# Designing a minibinder against a DUF1127 protein

A methionine lies at the heart of this site, on a target helix that also presents isoleucines, an arginine and a glutamate. The target is a DUF1127 domain-containing protein from Rhodobacteraceae bacterium HTCC2150.

Target sequence: MTYVNLTQTQNGFLANLMDTLSSTFAKIGQDLIKKRMYRITVKELSALSGSELADLGIHRAQIRSIAYEGAYGAE

Starting 82-residue binder: DDESIRAVIELIERLVEEVVARASSKRRRRIVRRLGRAYIDELIDIASLLARLGMPPEEVRRIVESMSESMVDFLETIIVSD

Every structure and binding outcome here is computed rather than measured. Each candidate makes replacements in the parent, the best binder so far, and only improvements are carried forward.

## Candidate 1

How does Arg30Tyr with Arg34Gln rate for affinity: positive, negative or null?

Result: Negative, the prediction says. On binder helix 2, Arg30 forms a salt bridge with target Glu52, and Arg34 with target Glu44. Neither neutral replacement keeps a steady contact. The lost charge pairing probably explains the decline, though the two effects cannot be separated.

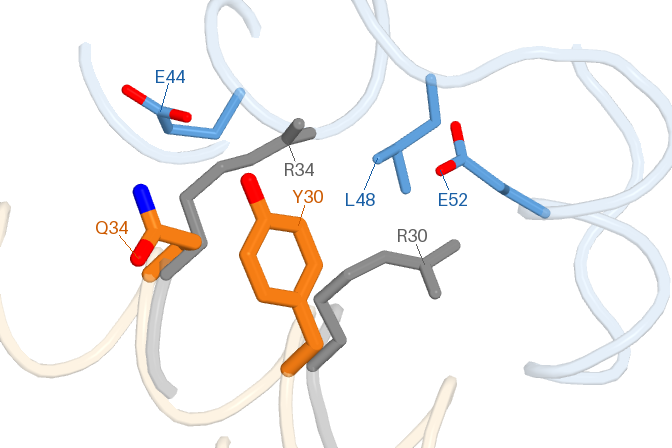
Arg30Tyr and Arg34Gln near target Glu44, Leu48 and Glu52, with old side chains gray, new ones orange and target residues blue. In every panel, a dashed line is a polar contact in that particular model; a bond that most other predictions lack is treated as absent in the text.

## Candidate 2

What does Arg27His with Leu35Lys do to binding?

Result: It greatly impairs predicted binding. In the parent's helix 2, Arg27 hydrogen-bonds to target Ser51 and lies against Glu52 and Asp55, while Leu35 rests on target Glu44. The candidate cannot be placed reliably on the target, so no new contacts reveal which replacement does the damage.

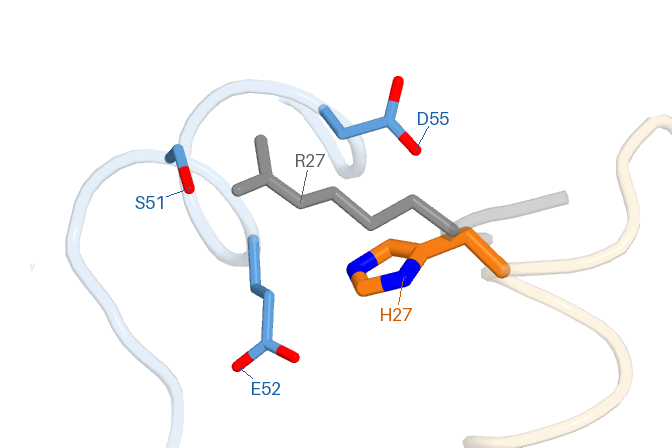
Arg27His near target Ser51, Glu52 and Asp55.

## Candidate 3

Suppose Ile46Ser is swapped in. Is that an upgrade, a downgrade or a wash?

Result: A predicted upgrade, and this candidate becomes the parent. Ile46, on binder helix 2, touches target Leu32, Ile33 and Arg36. Serine gives up Leu32, keeps Ile33 and hydrogen-bonds to Arg36. A small hydroxyl plausibly suits that charged neighbour better than a branched hydrocarbon does.

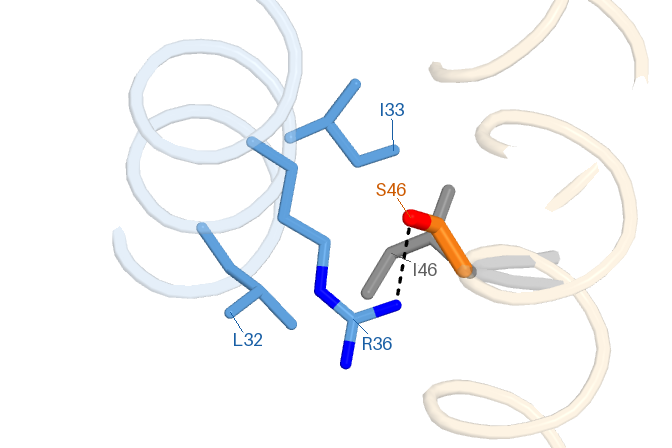
Ile46Ser near target Leu32, Ile33 and Arg36.

## Candidate 4

What consequence does Glu42Tyr have for binding?

Result: Predicted binding becomes weaker. Glu42, on binder helix 2, forms a salt bridge with target Arg36. Tyrosine spreads over target Ile33, Arg36 and Ile40 and hydrogen-bonds to the Ile33 backbone, but the wider contact apparently cannot repay the lost charge pair.

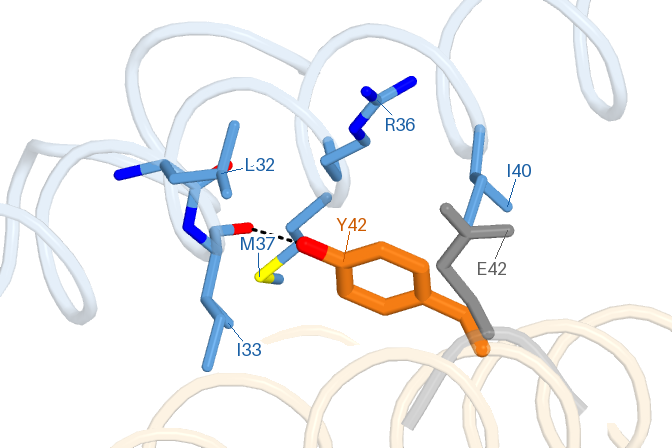
Glu42Tyr near target Ile33, Arg36 and Ile40.

## Candidate 5

Is the effect of Arg34Lys with Ala38Ser on affinity positive, negative or null?

Result: Roughly null, as computed, so the parent stays. On binder helix 2, Lys34 preserves the salt bridge to target Glu44, suggesting that either positive side chain serves. Ser38 keeps alanine's contacts with target Ile40 and Glu44 and adds a hydrogen bond to Glu44, without evident net benefit.

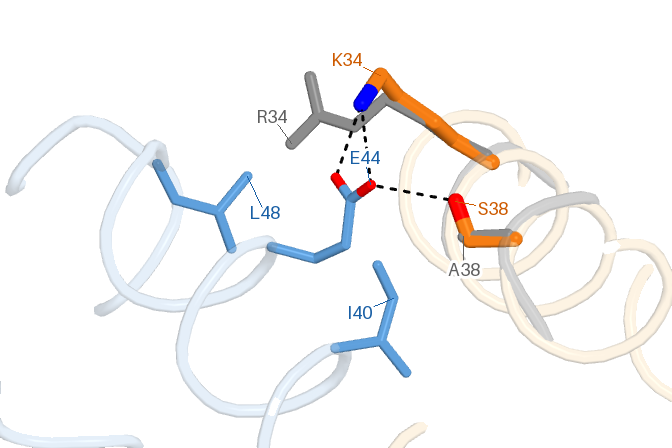
Arg34Lys and Ala38Ser near target Ile40, Glu44 and Leu48.

## Candidate 6

Is Arg34Tyr with Glu59Leu good, bad or neutral news for binding?

Result: Bad news; predicted binding suffers. Binder Tyr34 still meets target Glu44, but with a hydrogen bond in place of the salt bridge. Position 59, on binder helix 3, touches target Ala26 either way. The lost positive charge at 34 is the likelier cause, though it is not isolated.

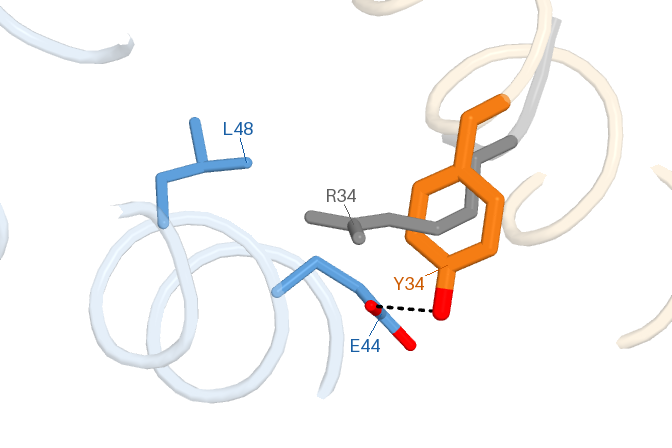
Arg34Tyr near target Glu44 and Leu48.

## Candidate 7

How does Ile63Ala rate for affinity: positive, negative or null?

Result: Close to null in the prediction, and it is not kept. Ile63, on binder helix 3, lies against target Ala26 and Gln30, whereas alanine reaches only Gln30. Bulk here seems to contribute little.

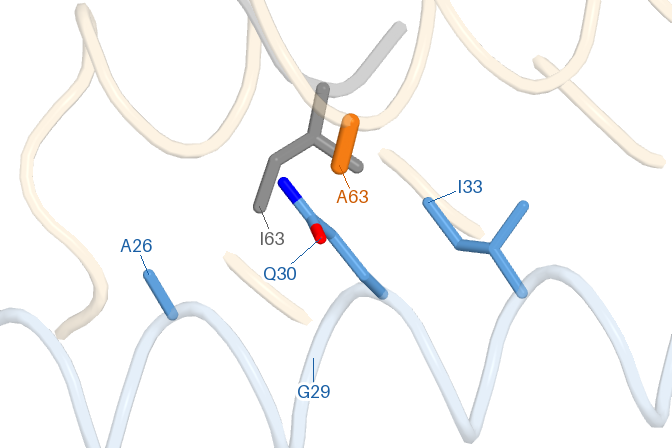
Ile63Ala near target Ala26, Gly29, Gln30 and Ile33.

## Candidate 8

What does Ser25Val with Leu49Tyr do to binding?

Result: It leaves modelled binding about unchanged, and the parent stays. Ser25, in a binder loop, only grazes target Asp55, and valine finds no lasting partner. On binder helix 2, Tyr49 rests on target Leu32 as leucine does, so little changes at either position.

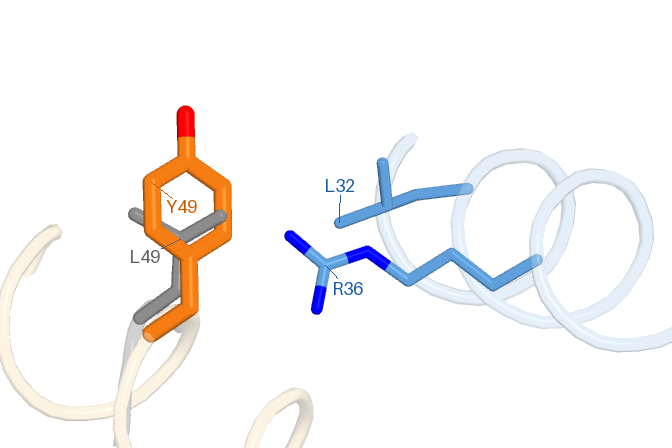
Leu49Tyr near target Leu32 and Arg36.

## Candidate 9

Suppose Leu53Phe is swapped in. Is that an upgrade, a downgrade or a wash?

Result: A predicted wash, so it is dropped. At this position on binder helix 2, leucine and phenylalanine both merely brush target Phe25. An aromatic ring presumably needs closer contact to be useful.

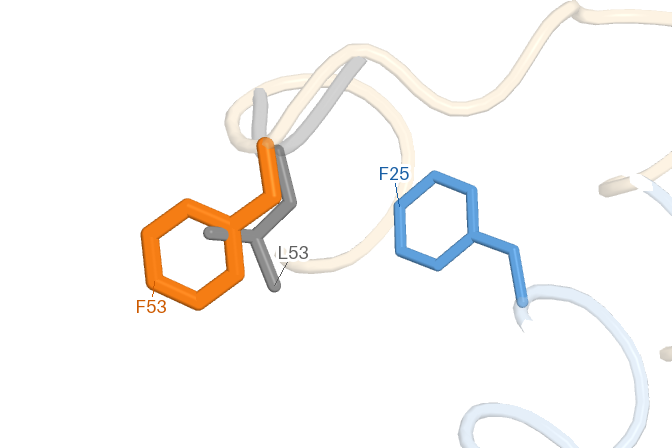
Leu53Phe near target Phe25.

## Candidate 10

What consequence does Ser70Trp have for binding?

Result: Computed binding becomes weaker. Ser70, on binder helix 3, scarcely reaches target Met37. Tryptophan covers target Met37, Gly70 and Ala71 and hydrogen-bonds to the Gly70 backbone, while binder Phe74 loses its contact with that glycine. The large ring may be crowding a useful neighbour.

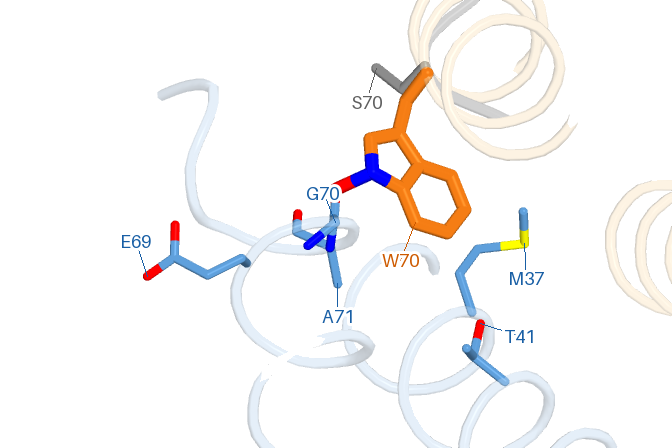
Ser70Trp near target Met37, Gly70 and Ala71.

## Candidate 11

Is the effect of Glu42Lys with Ser70Gly on affinity positive, negative or null?

Result: Negative, as modelled. Binder Lys42 puts a positive charge beside target Arg36, where glutamate forms a salt bridge. Glycine at binder position 70 loses a faint contact with target Met37 and may loosen the helix. Repulsion is the more obvious explanation, consistent with Glu42Tyr, but both replacements could contribute.

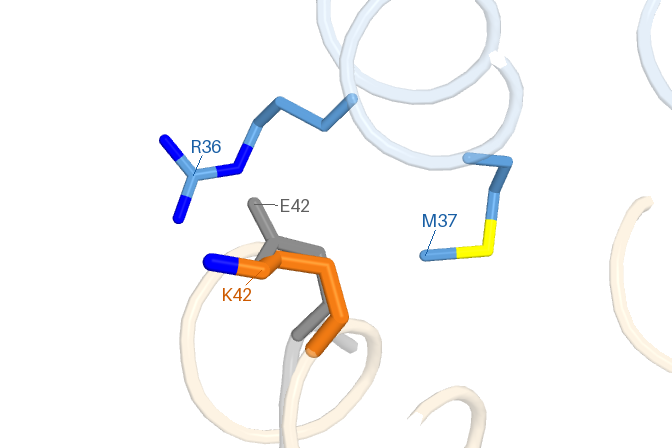
Glu42Lys near target Arg36 and Met37.

## Candidate 12

Is Tyr39Ala good, bad or neutral news for binding?

Result: Neutral news in the prediction, so the parent stays. Tyr39, on binder helix 2, sits against target Met37, Ile40 and Thr41 and hydrogen-bonds to Thr41. Alanine only skims Met37 and Ile40. Some packing appears elsewhere, but the contacts do not clearly explain why this loss is tolerated.

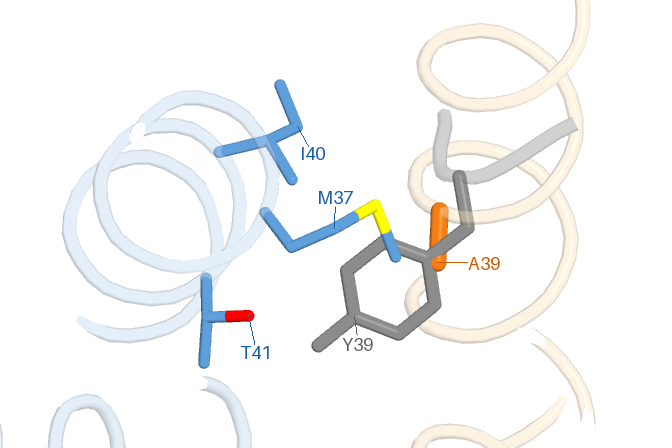
Tyr39Ala near target Met37, Ile40 and Thr41.

## Candidate 13

How does Arg27Trp with Leu50Ile rate for affinity: positive, negative or null?

Result: Negative, by prediction. Binder Trp27 touches target Glu52, Asp55 and Leu56, trading a hydrogen bond to the Ser51 backbone for one to Asp55. On binder helix 2, Leu50 nestles against target Gly29, which isoleucine only grazes. Losing a positive charge beside an acidic patch, looser packing, or both may be responsible.

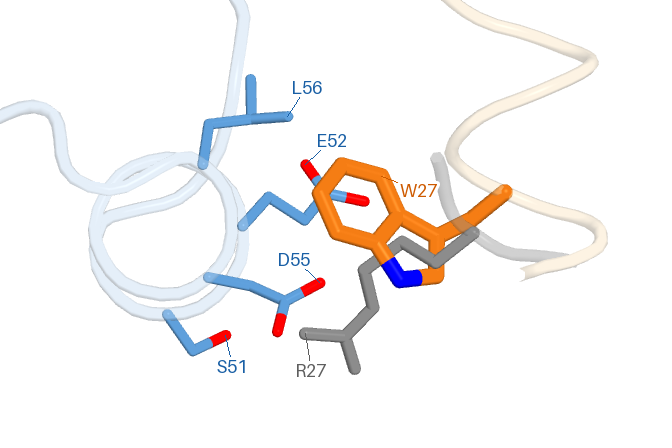
Arg27Trp near target Ser51, Glu52, Asp55 and Leu56.

## Candidate 14

What does Arg27Met with Leu50Glu do to binding?

Result: It impairs predicted binding. Binder Met27 lies against target Glu52, Asp55 and Leu56 but offers no complementary charge, and Glu50 loses leucine's contact with target Gly29. The binder also sits differently on the target, so any local explanation is tentative.

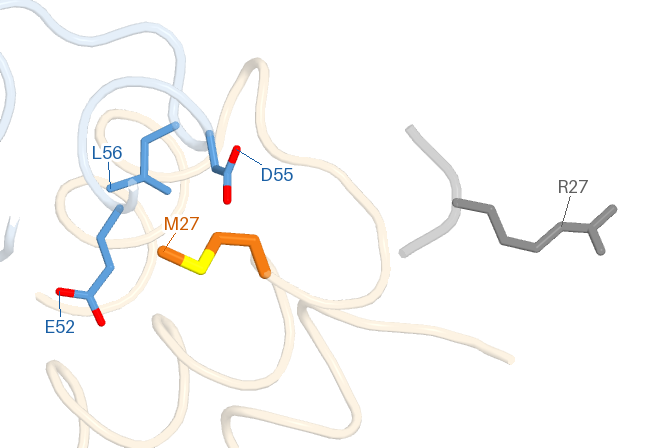
Arg27Met near target Glu52, Asp55 and Leu56, with the old binder laid onto the new pose.

## Candidate 15

Suppose Glu42Tyr and Phe74Thr are swapped in. Is that an upgrade, a downgrade or a wash?

Result: A large predicted downgrade. Binder Tyr42 again forfeits the salt bridge to target Arg36, and binder Ser46 loses its hydrogen bond there too. Phe74, on binder helix 3, nests among target Met37, Thr41, Ile66 and Gly70, while threonine reaches only Gly70. Since Glu42Tyr alone costs less, losing the ring probably adds to the damage.

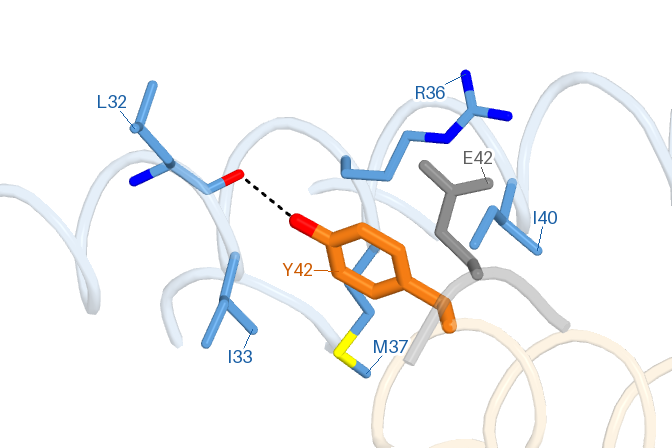
Glu42Tyr near target Ile33, Arg36 and Ile40.

## Candidate 16

What consequence does Ser70Arg with Asp73Arg have for binding?

Result: Predicted binding becomes stronger, and both replacements are kept. In the parent, these helix 3 positions hardly engage the target. Arg70 now lies along target Met37, Gly70 and Ala71 and hydrogen-bonds to the backbones of target Gly70 and Gly73, despite the like charge of target Lys34 nearby. Arg73 forms a salt bridge with target Glu75. Unlike tryptophan, flexible arginine leaves binder Phe74's contacts intact, which may help, but neither replacement can be credited alone.

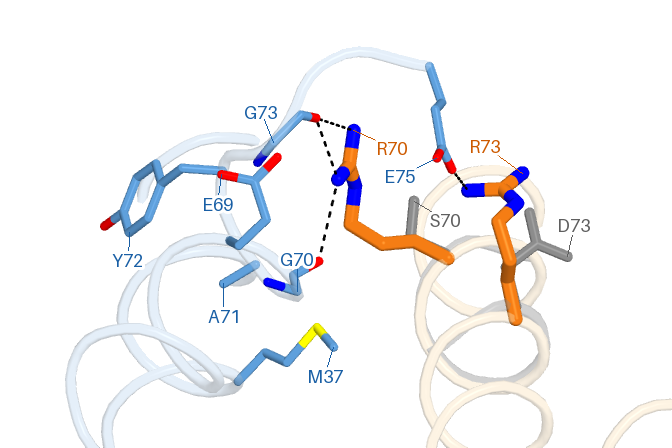
Ser70Arg and Asp73Arg near target Met37, Gly70, Ala71, Gly73 and Glu75.

## What this target wants

Candidate 16 is the best design, carrying Ile46Ser, Ser70Arg and Asp73Arg, and is predicted to bind far better than the starting binder.

Final sequence: DDESIRAVIELIERLVEEVVARASSKRRRRIVRRLGRAYIDELIDSASLLARLGMPPEEVRRIVESMSERMVRFLETIIVSD

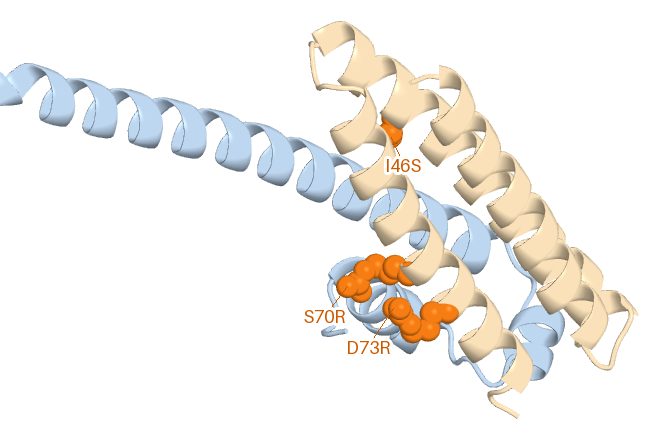
The final complex, with the target pale blue, the binder pale orange and side chains that differ from the start as orange spheres.

On binder helix 2, the predictions favor matched charges and polar partners: Glu42 and a small Ser46 facing target Arg36, and arginine or lysine at 34 facing target Glu44. They also favor keeping Arg27 and Arg30 at the target's Glu52 and Asp55 patch, and Leu50 against target Gly29. The evidence for binder positions 27, 30, 34 and 50 comes only from paired replacements.

On binder helix 3, they favor a large hydrophobic Phe74 beside target Met37, with arginines at 70 and 73 together reaching the target's C-terminal backbone and Glu75. Binder positions 25, 38, 39, 49, 53 and 63 tolerate the replacements tried, without gain. The predictions argue against trading salt bridges for aromatic contact, placing a positive charge at binder position 42, putting tryptophan at 70, or shrinking Phe74.